Client: Which part of the target does this minibinder cover?

Consultant: A mostly helical surface on a HAD-superfamily hydrolase (subfamily IA, variant 3) from Desulfosporosinus. Two neighbouring helices there present a mix of nonpolar and charged side chains. All the structures and effects we discuss come from structure prediction, not measurement, and real binding may differ.

Client: Here is the target sequence: MIRAAIFDLDELIIDLEKIHKAAERQICSDYGHSFDSLSEGLRFKSSGLRENDILERIKQELELPAPLSEMILRKQALFADMMIDEILQPMPGVFETINSLQAHGFGLALTSSGSRPRVEMVLERLGLLDSFDITVCGEDVRHGKPNPEPYRLTAERLKISPLEGVVFEDADVGVQSAKAAGLWCIGVPNTAAATRQTLYDADLVLPDLTHFTLDLLERFR

And the 64-residue starting binder: MSEKEKERKRLLKELLSEIRKAAEEGDIDKAEELLDALIKLVIADEESLDEALEIAKRALKKAR

Computed backbone of the complex, before any changes:
């Protein structure tokens, strides 16, 4: 019986891909390089990976002498600055889904590959900071998605067995992480994303969360 | 643009500059304190803006 729902943040609750890429472009430029000189993997195939691991890979590919800690602080500041005038809109059906789950007594958690300051700032702007009983961020784990650790840690902190939890994910690495942790997984593709995700290993795929109903959770034994 | 909003934008720019300097100097504690002030100023609403402005001014004075 499902007792908890676990949400990814980026491109599931809210699409922030353009802001992240803009901040990454600015970081490359700040250190005298072009974002376009990065590998295709960094430019197009980083969805679901830890924010700080992406920065470490950028540092490695461009052979930047700056410490990773400096780059992390710069990214966080750039992201905050870019957020000043943004009107943040959640993905379709997100608020309704969260509200329905809360109203029916489900445990709620967030599991994000993002840095904690960035995650908390985004949740505050969406009015969701207090909506989750548990929040796991990129710094909380040794290994990010697709490793099971982020979702395993989340289930542990929620005090559920894996079969009592369902993950909402938009990225293949996130689905892989959730399934490796033994959780149920609903895939929700972001059709506007630059990189297509197959979501092949998800237990169910919805076009967006306006198609979610609590009755769907009865399918997960 | 209101005077508070003009001051908000000015302090945001000053905070970003000081964060860059502190990070380049390896002063992580200073950079994190300045970033905290920056985030509070970014998320401030009508009720919290005065406090966020004061926190930003205090953080900048301490950093300099």
């Amino acid at each position: 019986m499902i007792r908890a729902a676990i949400f990814d943040l980026d491109e599931l609750i809210i699409d922030l891909e353009k802001i992240h890429k803009a901040a990454e472009r600015q970081i490359c430029s700040d250190y005298g390089h072009s974002f376009d000189s990065l590998s295709e993997g960094l430019r197009f195939k980083s969805s679901g990976l830890r924010e700080n691991d992406i920065l470490e890979r950028i540092k490695q590919e461009l052979e930047l002498p700056a410490p990773l800690s400096e780059m992390i602080l710069r990214k966080q500041a750039l992201f905050a600055d870019m957020m000043i005038d943004e009107i943040l809109q959640p993905m379709p059906g997100v608020f309704e889904t969260i509200n329905s789950l809360q109203a029916h007594g489900f445990g709620l958690a967030l599991t994000s590959s993002g840095s904690r300051p960035r995650v908390e700032m985004v949740l505050e702007r969406l009015g969701l900071l207090d909506s989750f009983d548990i929040t796991v961020c990129g710094e909380d784990v040794r290994h990010g998605k697709p490793n099971p650790e982020p979702y395993r840690l989340t289930a542990e902190r929620l005090k559920i067995s894996p079969l009592e939890g369902v993950v909402f994910e938009d990225a293949d690495v996130g689905v892989q992480s959730a399934k490796a942790a033994g959780l149920w997984c609903i895939g929700v593709p972001n059709t506007a994303a630059a990189t297509r995700q197959t979501l092949y290993d998800a237990d169910l795929v919805l076009p967006d969360l306006t198609h979610f109903t609590l009755d769907l959770l009865e399918r997960f034994r | 643009m209101s005077e508070k909003e003009k001051e908000r934008k000015r302090l945001l720019k000053e905070l970003l500059s000081e964060i860059r300097k502190a990070a380049e100097e390896g002063d992580i504690d200073k950079a994190e304190e300045l970033l905290d002030a920056l985030i509070k100023l970014v998320i401030a609403d009508e009720e919290s803006l005065d406090e966020a402005l004061e926190i930003a001014k205090r953080a900048l004075k301490k950093a300099r």

Each variant is made from the running best and compared with it. What does Leu35→Phe, in the binder's second helix, do?

Consultant: It is predicted to bind worse than the start. Phenylalanine keeps the position nonpolar while adding a bulky, rigid ring. Neither design can be placed reliably on the target, so there are no contacts to explain the drop. Leu35 stays.

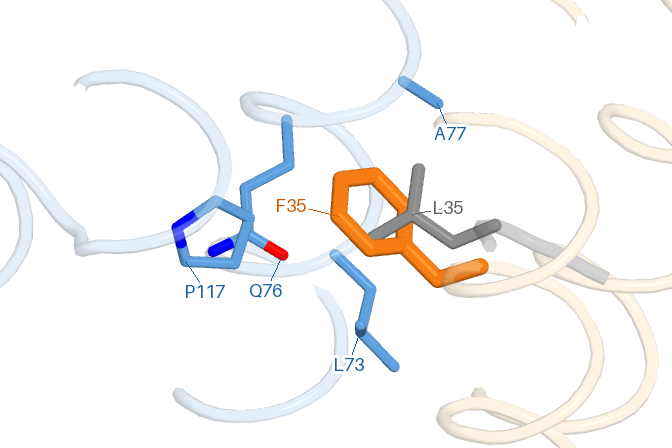
Leu35→Phe, with the old side chain in gray, the new one in orange, and target Leu73, Gln76, Ala77 and Pro117 in blue. Each close-up shows one of several predicted models, with close polar atoms joined by dashes; some don't hold up in repeat predictions, and the text doesn't count them.

Client: What about Ala23→Asn, in the first helix?

Consultant: Computed binding goes down. The binder's position is uncertain both before and after. Asparagine is more polar than alanine and less comfortable in a helix, which might contribute, but that is only general chemistry. The start remains the running best.

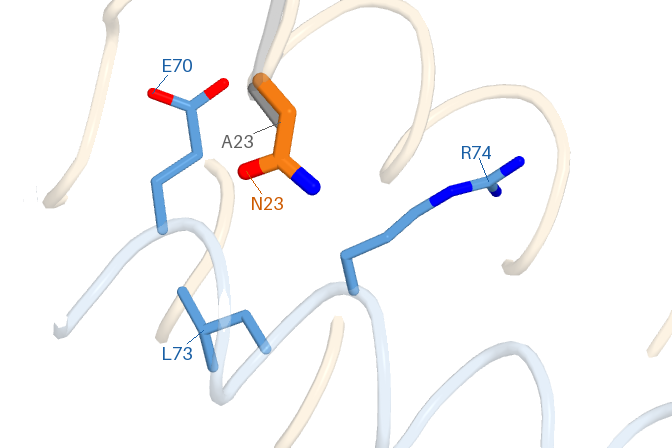
Ala23→Asn near target Glu70, Leu73 and Arg74, with the old binder laid onto the new pose.

Client: And Glu32→Asp, in the second helix?

Consultant: This variant is expected to be a weaker binder, so Glu32 stays. Aspartate holds the same negative charge on a shorter side chain and generally favors helices less. With no dependable placement for either design, the cause remains open.

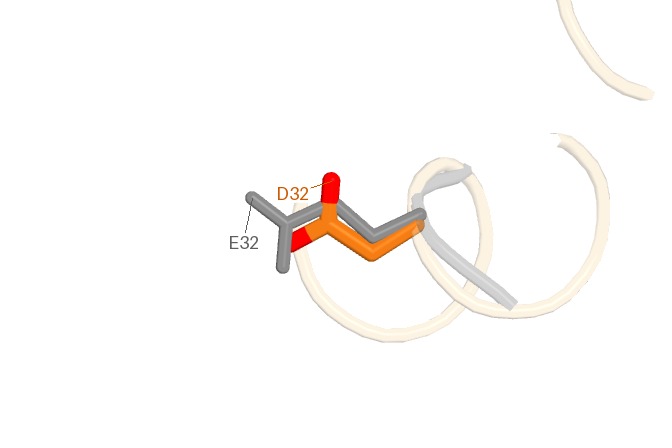
Glu32→Asp, with the old binder laid onto the new pose and no target residue close enough to draw.

Client: How does Arg20→Leu, in the first helix, fare?

Consultant: It is predicted to bind far better. The arginine version has no well-defined place on the target, whereas this one does, with binder Leu20 resting against target Arg74. A plausible reading is that two arginines would repel each other there, while leucine can lie along the hydrocarbon stem of the target's side chain. This variant becomes the running best.

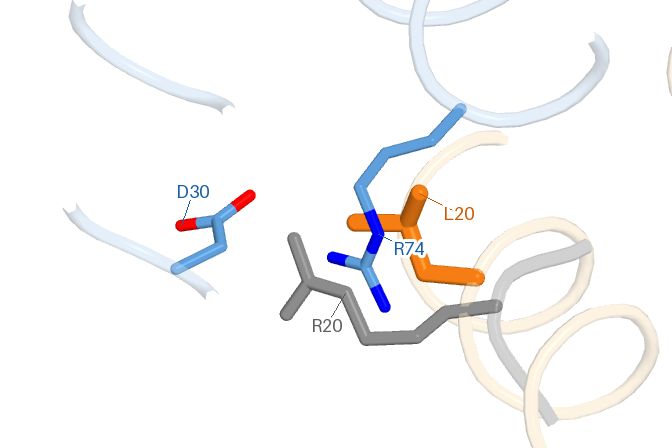
Arg20→Leu with target Asp30 and Arg74.

Client: With Leu20 in place, what comes of Ile28→Met in the second helix?

Consultant: Computed binding falls. Binder Ile28 sits against target Leu73, but methionine lies against target Glu70 instead. Binder Ala23 loses touch with both of those residues, and binder Ala31 with Leu73. Although binder Glu32 picks up a contact with Leu73, the nonpolar cluster around that leucine appears to loosen. Ile28 stays.

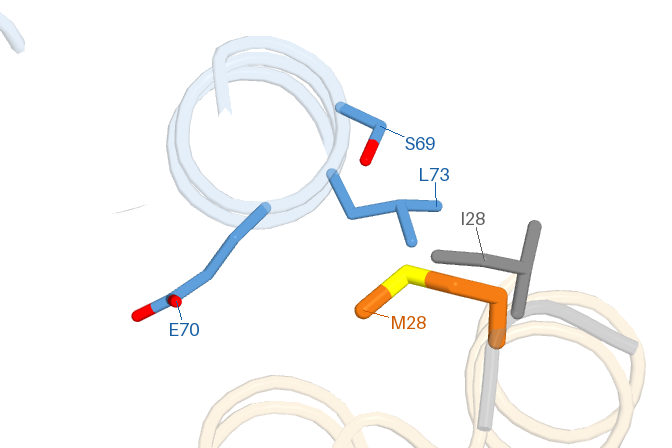
Ile28→Met beside target Ser69, Glu70 and Leu73.

Client: What happens with Ile39→Val, further along that helix?

Consultant: The variant is predicted to bind worse and is set aside. Both side chains contact target Met121, so the contacts alone don't explain it. Valine is one carbon smaller and may fill the space against the methionine less fully.

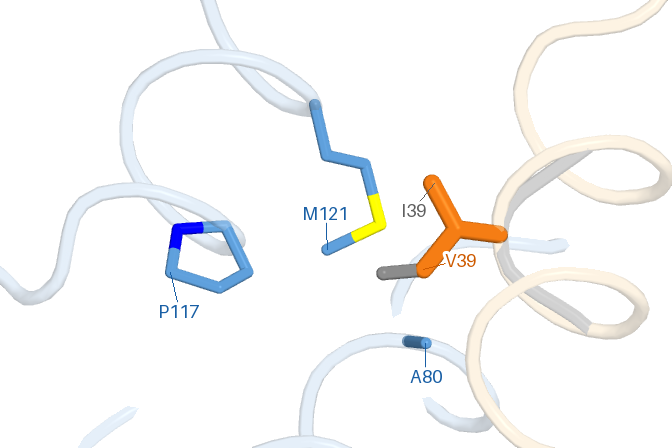
Ile39→Val with target Ala80, Pro117 and Met121.

Client: And Val42→Ala, about a turn later?

Consultant: Computed binding goes down sharply. Binder Val42 fits against target Ala80 and Met121, while alanine only grazes target Ala80, Ile84 and Arg125. Removing two methyl groups probably leaves a gap where the binder spans the two target helices. Val42 is kept.

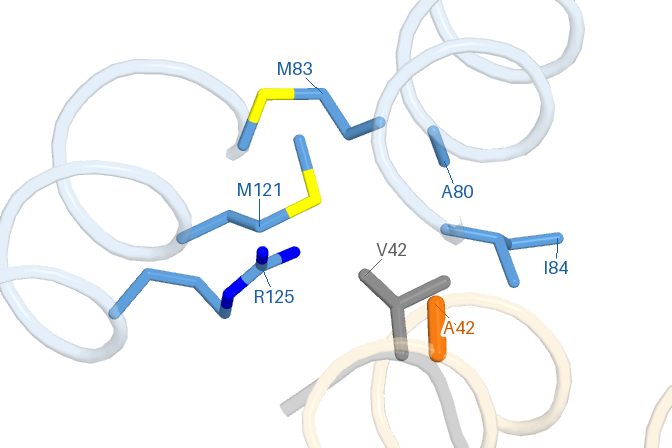
Val42→Ala among target Ala80, Met83, Ile84, Met121 and Arg125.

Client: What does the neighbouring mutation, Ile43→His, give?

Consultant: A much weaker binder is expected. Binder Ile43 lies against target Met121, Glu124 and Arg125, and with histidine the binder can no longer be positioned with confidence. The methionine and the carbon stems of the two charged residues likely suit a branched hydrocarbon better than a polar ring. Ile43 stays.

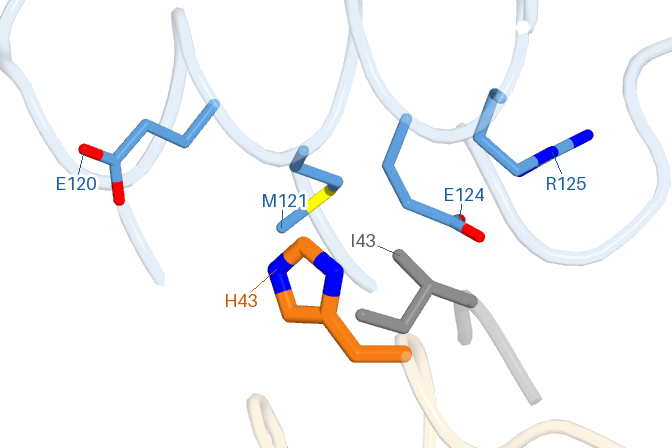
Ile43→His with target Glu120, Met121, Glu124 and Arg125.

Client: Back at binder position 32, how does Glu32→Tyr do?

Consultant: Computed binding goes up. Glutamate only brushes target Leu73, whereas tyrosine settles against it. The aromatic ring presumably covers this nonpolar side chain better than an acidic group can. Tyr32 joins Leu20 in the running best.

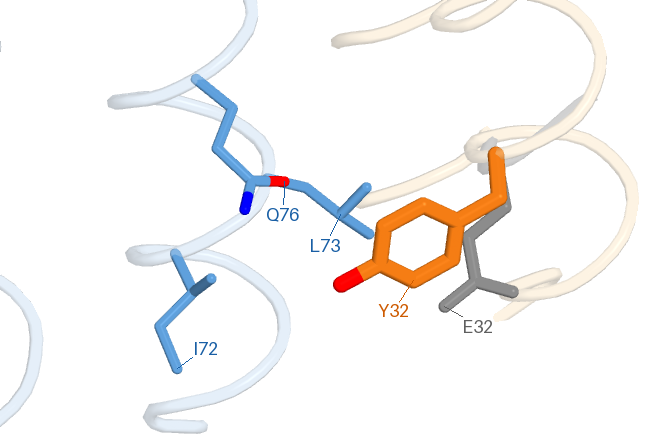
Glu32→Tyr beside target Ile72, Leu73 and Gln76.

Client: What about Glu24→Asn, near the end of the first helix?

Consultant: It is predicted to bind far worse. Binder Glu24 forms a salt bridge with target Arg74, though it also sits near the like charge of target Glu70. Asparagine hardly reaches either, and binder Ala23 loses its contact with target Leu73. The missing bridge need not be the cause: asparagine is a poor helix former and may disturb the local packing. Glu24 stays.

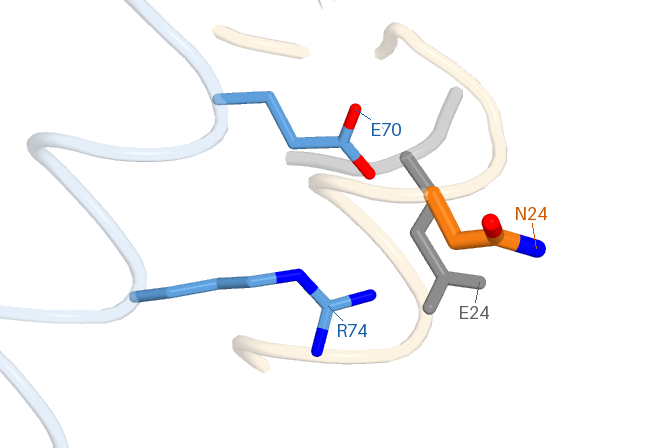
Glu24→Asn with target Glu70 and Arg74.

Client: And Val42→Asp, in the second helix?

Consultant: This is expected to be a far weaker binder. Valine's fit against target Ala80 and Met121 gives way to a complex with no trustworthy arrangement. Aspartate is close to valine in size, so the likely problem is the cost of burying a charge on a nonpolar patch. The running best is unchanged.

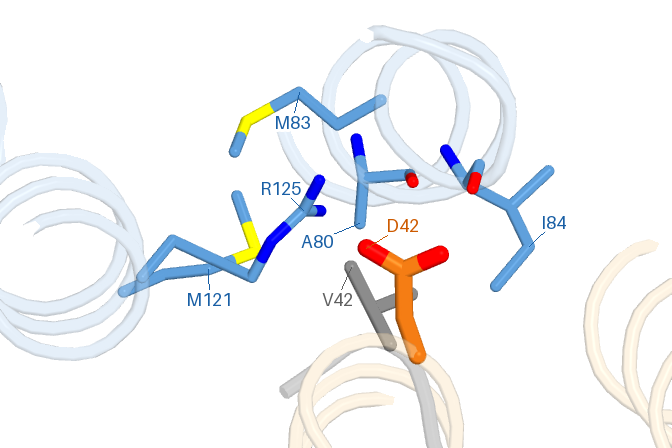
Val42→Asp laid onto the earlier design's pose, with target Ala80, Met83, Ile84, Met121 and Arg125.

Client: What is the effect of Leu12→Ala, in the first helix?

Consultant: Computed binding rises by a large margin. Alanine still contacts target Ile84, as leucine does, and new contacts appear elsewhere: binder Lys9 meets target Asp85, and binder Val42 meets target Ile84 and Arg125. The smaller side chain may let this end of the binder sit closer. The running best now carries Ala12, Leu20 and Tyr32.

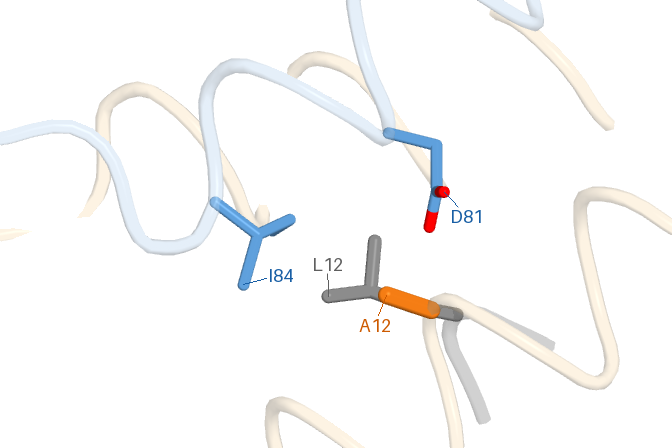
Leu12→Ala next to target Asp81 and Ile84.

Client: One turn along, how does Leu16→Trp fare?

Consultant: It is predicted to bind much worse. Binder Leu16 touches target Ala77, Leu78 and Asp81, and tryptophan keeps only the first two. The salt bridge from binder Lys13 to target Asp81 also goes, as do the contacts of binder Lys9 with target Asp85 and binder Val42 with target Arg125. The large ring seems to prop the surfaces apart, and Leu16 is retained.

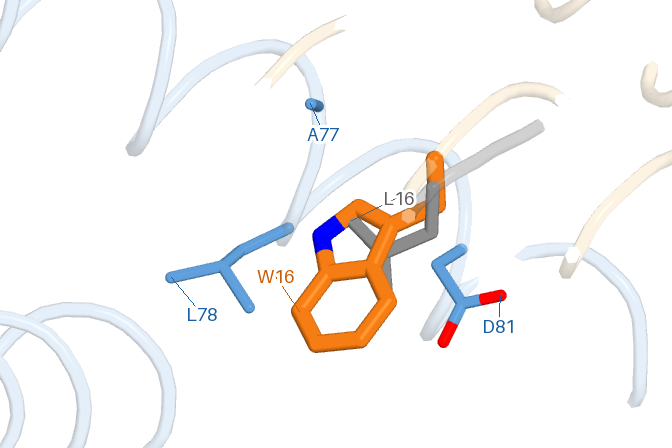
Leu16→Trp with target Ala77, Leu78 and Asp81.

Client: What about Ile39→Phe, in the second helix?

Consultant: Computed binding stays about level. Phenylalanine keeps the contact with target Met121 and also reaches target Ala80 and Pro117, but binder Val42 loses target Met83. The gain and loss may offset each other, so a wider reach at one position need not help the whole interface. The running best keeps Ile39.

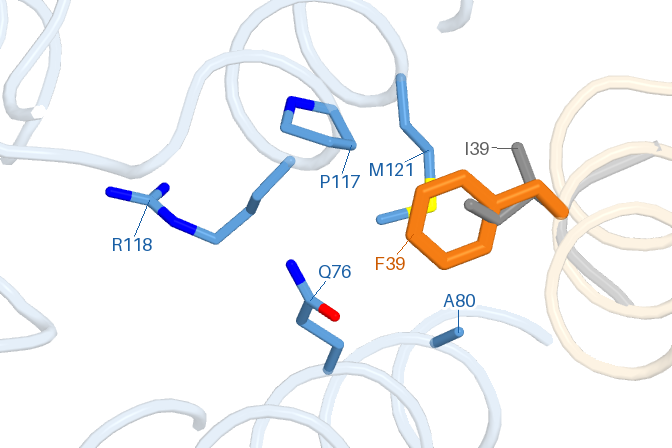
Ile39→Phe among target Gln76, Ala80, Pro117, Arg118 and Met121.

Client: And Ile19→Trp, in the first helix?

Consultant: Predicted binding drops steeply. Binder Ile19 rests on target Ala77, while the tryptophan variant has no reliable placement. Alanine's side chain is so short that the binder must come close to the target backbone to cover it, probably leaving no room for a double ring. Ile19 stays.

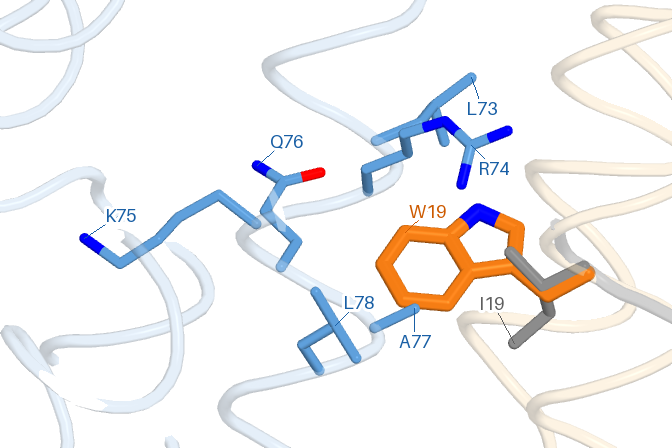
Ile19→Trp laid onto the earlier design's pose, with target residues Leu73 through Leu78.

Client: What does Glu24→Arg, a charge reversal in the same helix, do?

Consultant: The variant is predicted to bind about as well as the running best. The salt bridge with target Arg74 is replaced by two positive charges near each other, yet there is little apparent cost. That suggests the bridge contributes little overall in this design. Glu24 is kept.

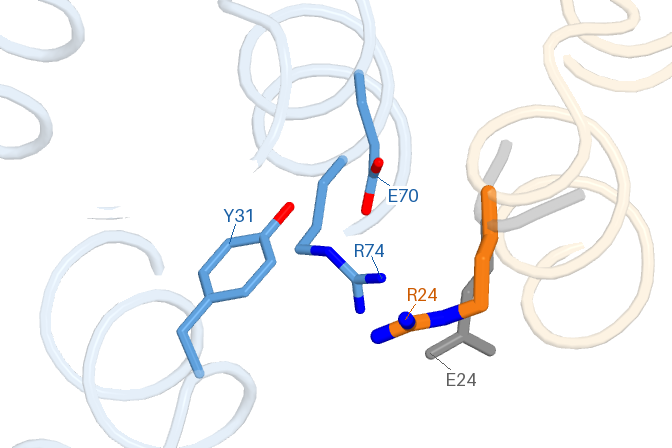
Glu24→Arg with target Tyr31, Glu70 and Arg74.

Client: And Glu24→Tyr?

Consultant: Expected binding is essentially unchanged, and Glu24 stays. Tyrosine gives up the bridge to target Arg74 and only skims target Glu70. Since both arginine and tyrosine are tolerated, the asparagine result may reflect its poor fit in a helix more than the lost charge. That variant lacks Ala12, however, so the comparison is imperfect.

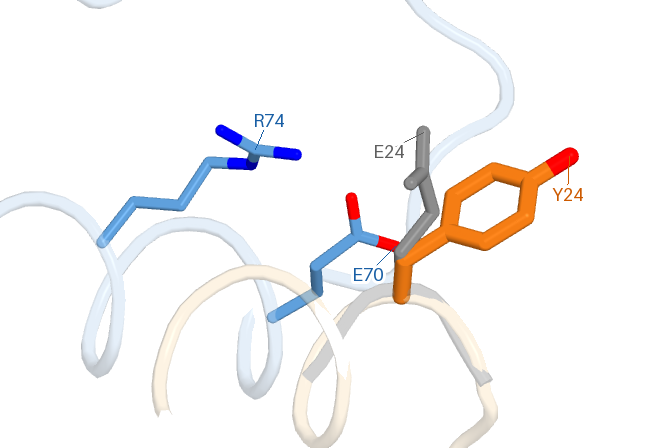
Glu24→Tyr beside target Glu70 and Arg74.

Client: Which design comes out best overall?

Consultant: The one combining Leu12→Ala, Arg20→Leu and Glu32→Tyr. It is predicted to bind far better than the start, and its interface is modelled with confidence. Its sequence is: MSEKEKERKRLAKELLSEILKAAEEGDIDKAYELLDALIKLVIADEESLDEALEIAKRALKKAR

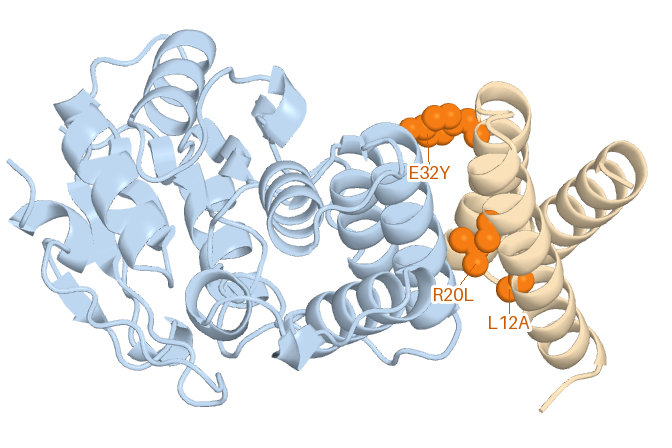
The whole final complex, with the target in pale blue, the binder in pale orange, and the changed side chains Ala12, Leu20 and Tyr32 as orange spheres.

Client: So what does this target want from a binder?

Consultant: The predictions favor a closely fitted nonpolar face across two helices. In the middle, binder Leu16, Ile19, Leu35 and Leu38 surround target Ala77 with medium-sized hydrocarbon side chains. At one end, binder Ala23, Ile28, Ala31 and the aromatic Tyr32 enclose target Leu73, while position 20 does better with leucine than arginine opposite target Arg74.

At the other end, binder Ile39, Val42 and Ile43 cover target Met121. Position 39 accepts isoleucine or phenylalanine, and positions 42 and 43 favor their branched nonpolar residues. Position 12 does better with a small alanine against target Ile84. Nearby, binder Lys9 and Lys13 form salt bridges with target Asp85 and Asp81, though no variant tests them alone. The bridge from binder Glu24 appears dispensable.

The predictions argue against tryptophan at binder position 16 or 19, smaller side chains at 39 or 42, aspartate at 42, histidine at 43, methionine at 28 and asparagine at 24. Phenylalanine at 35, asparagine at 23 and aspartate at 32 also lower computed binding, though only in a starting design whose placement is uncertain. Overall, they favor side chains sized to cover the target's nonpolar patches while letting both binder helices lie close.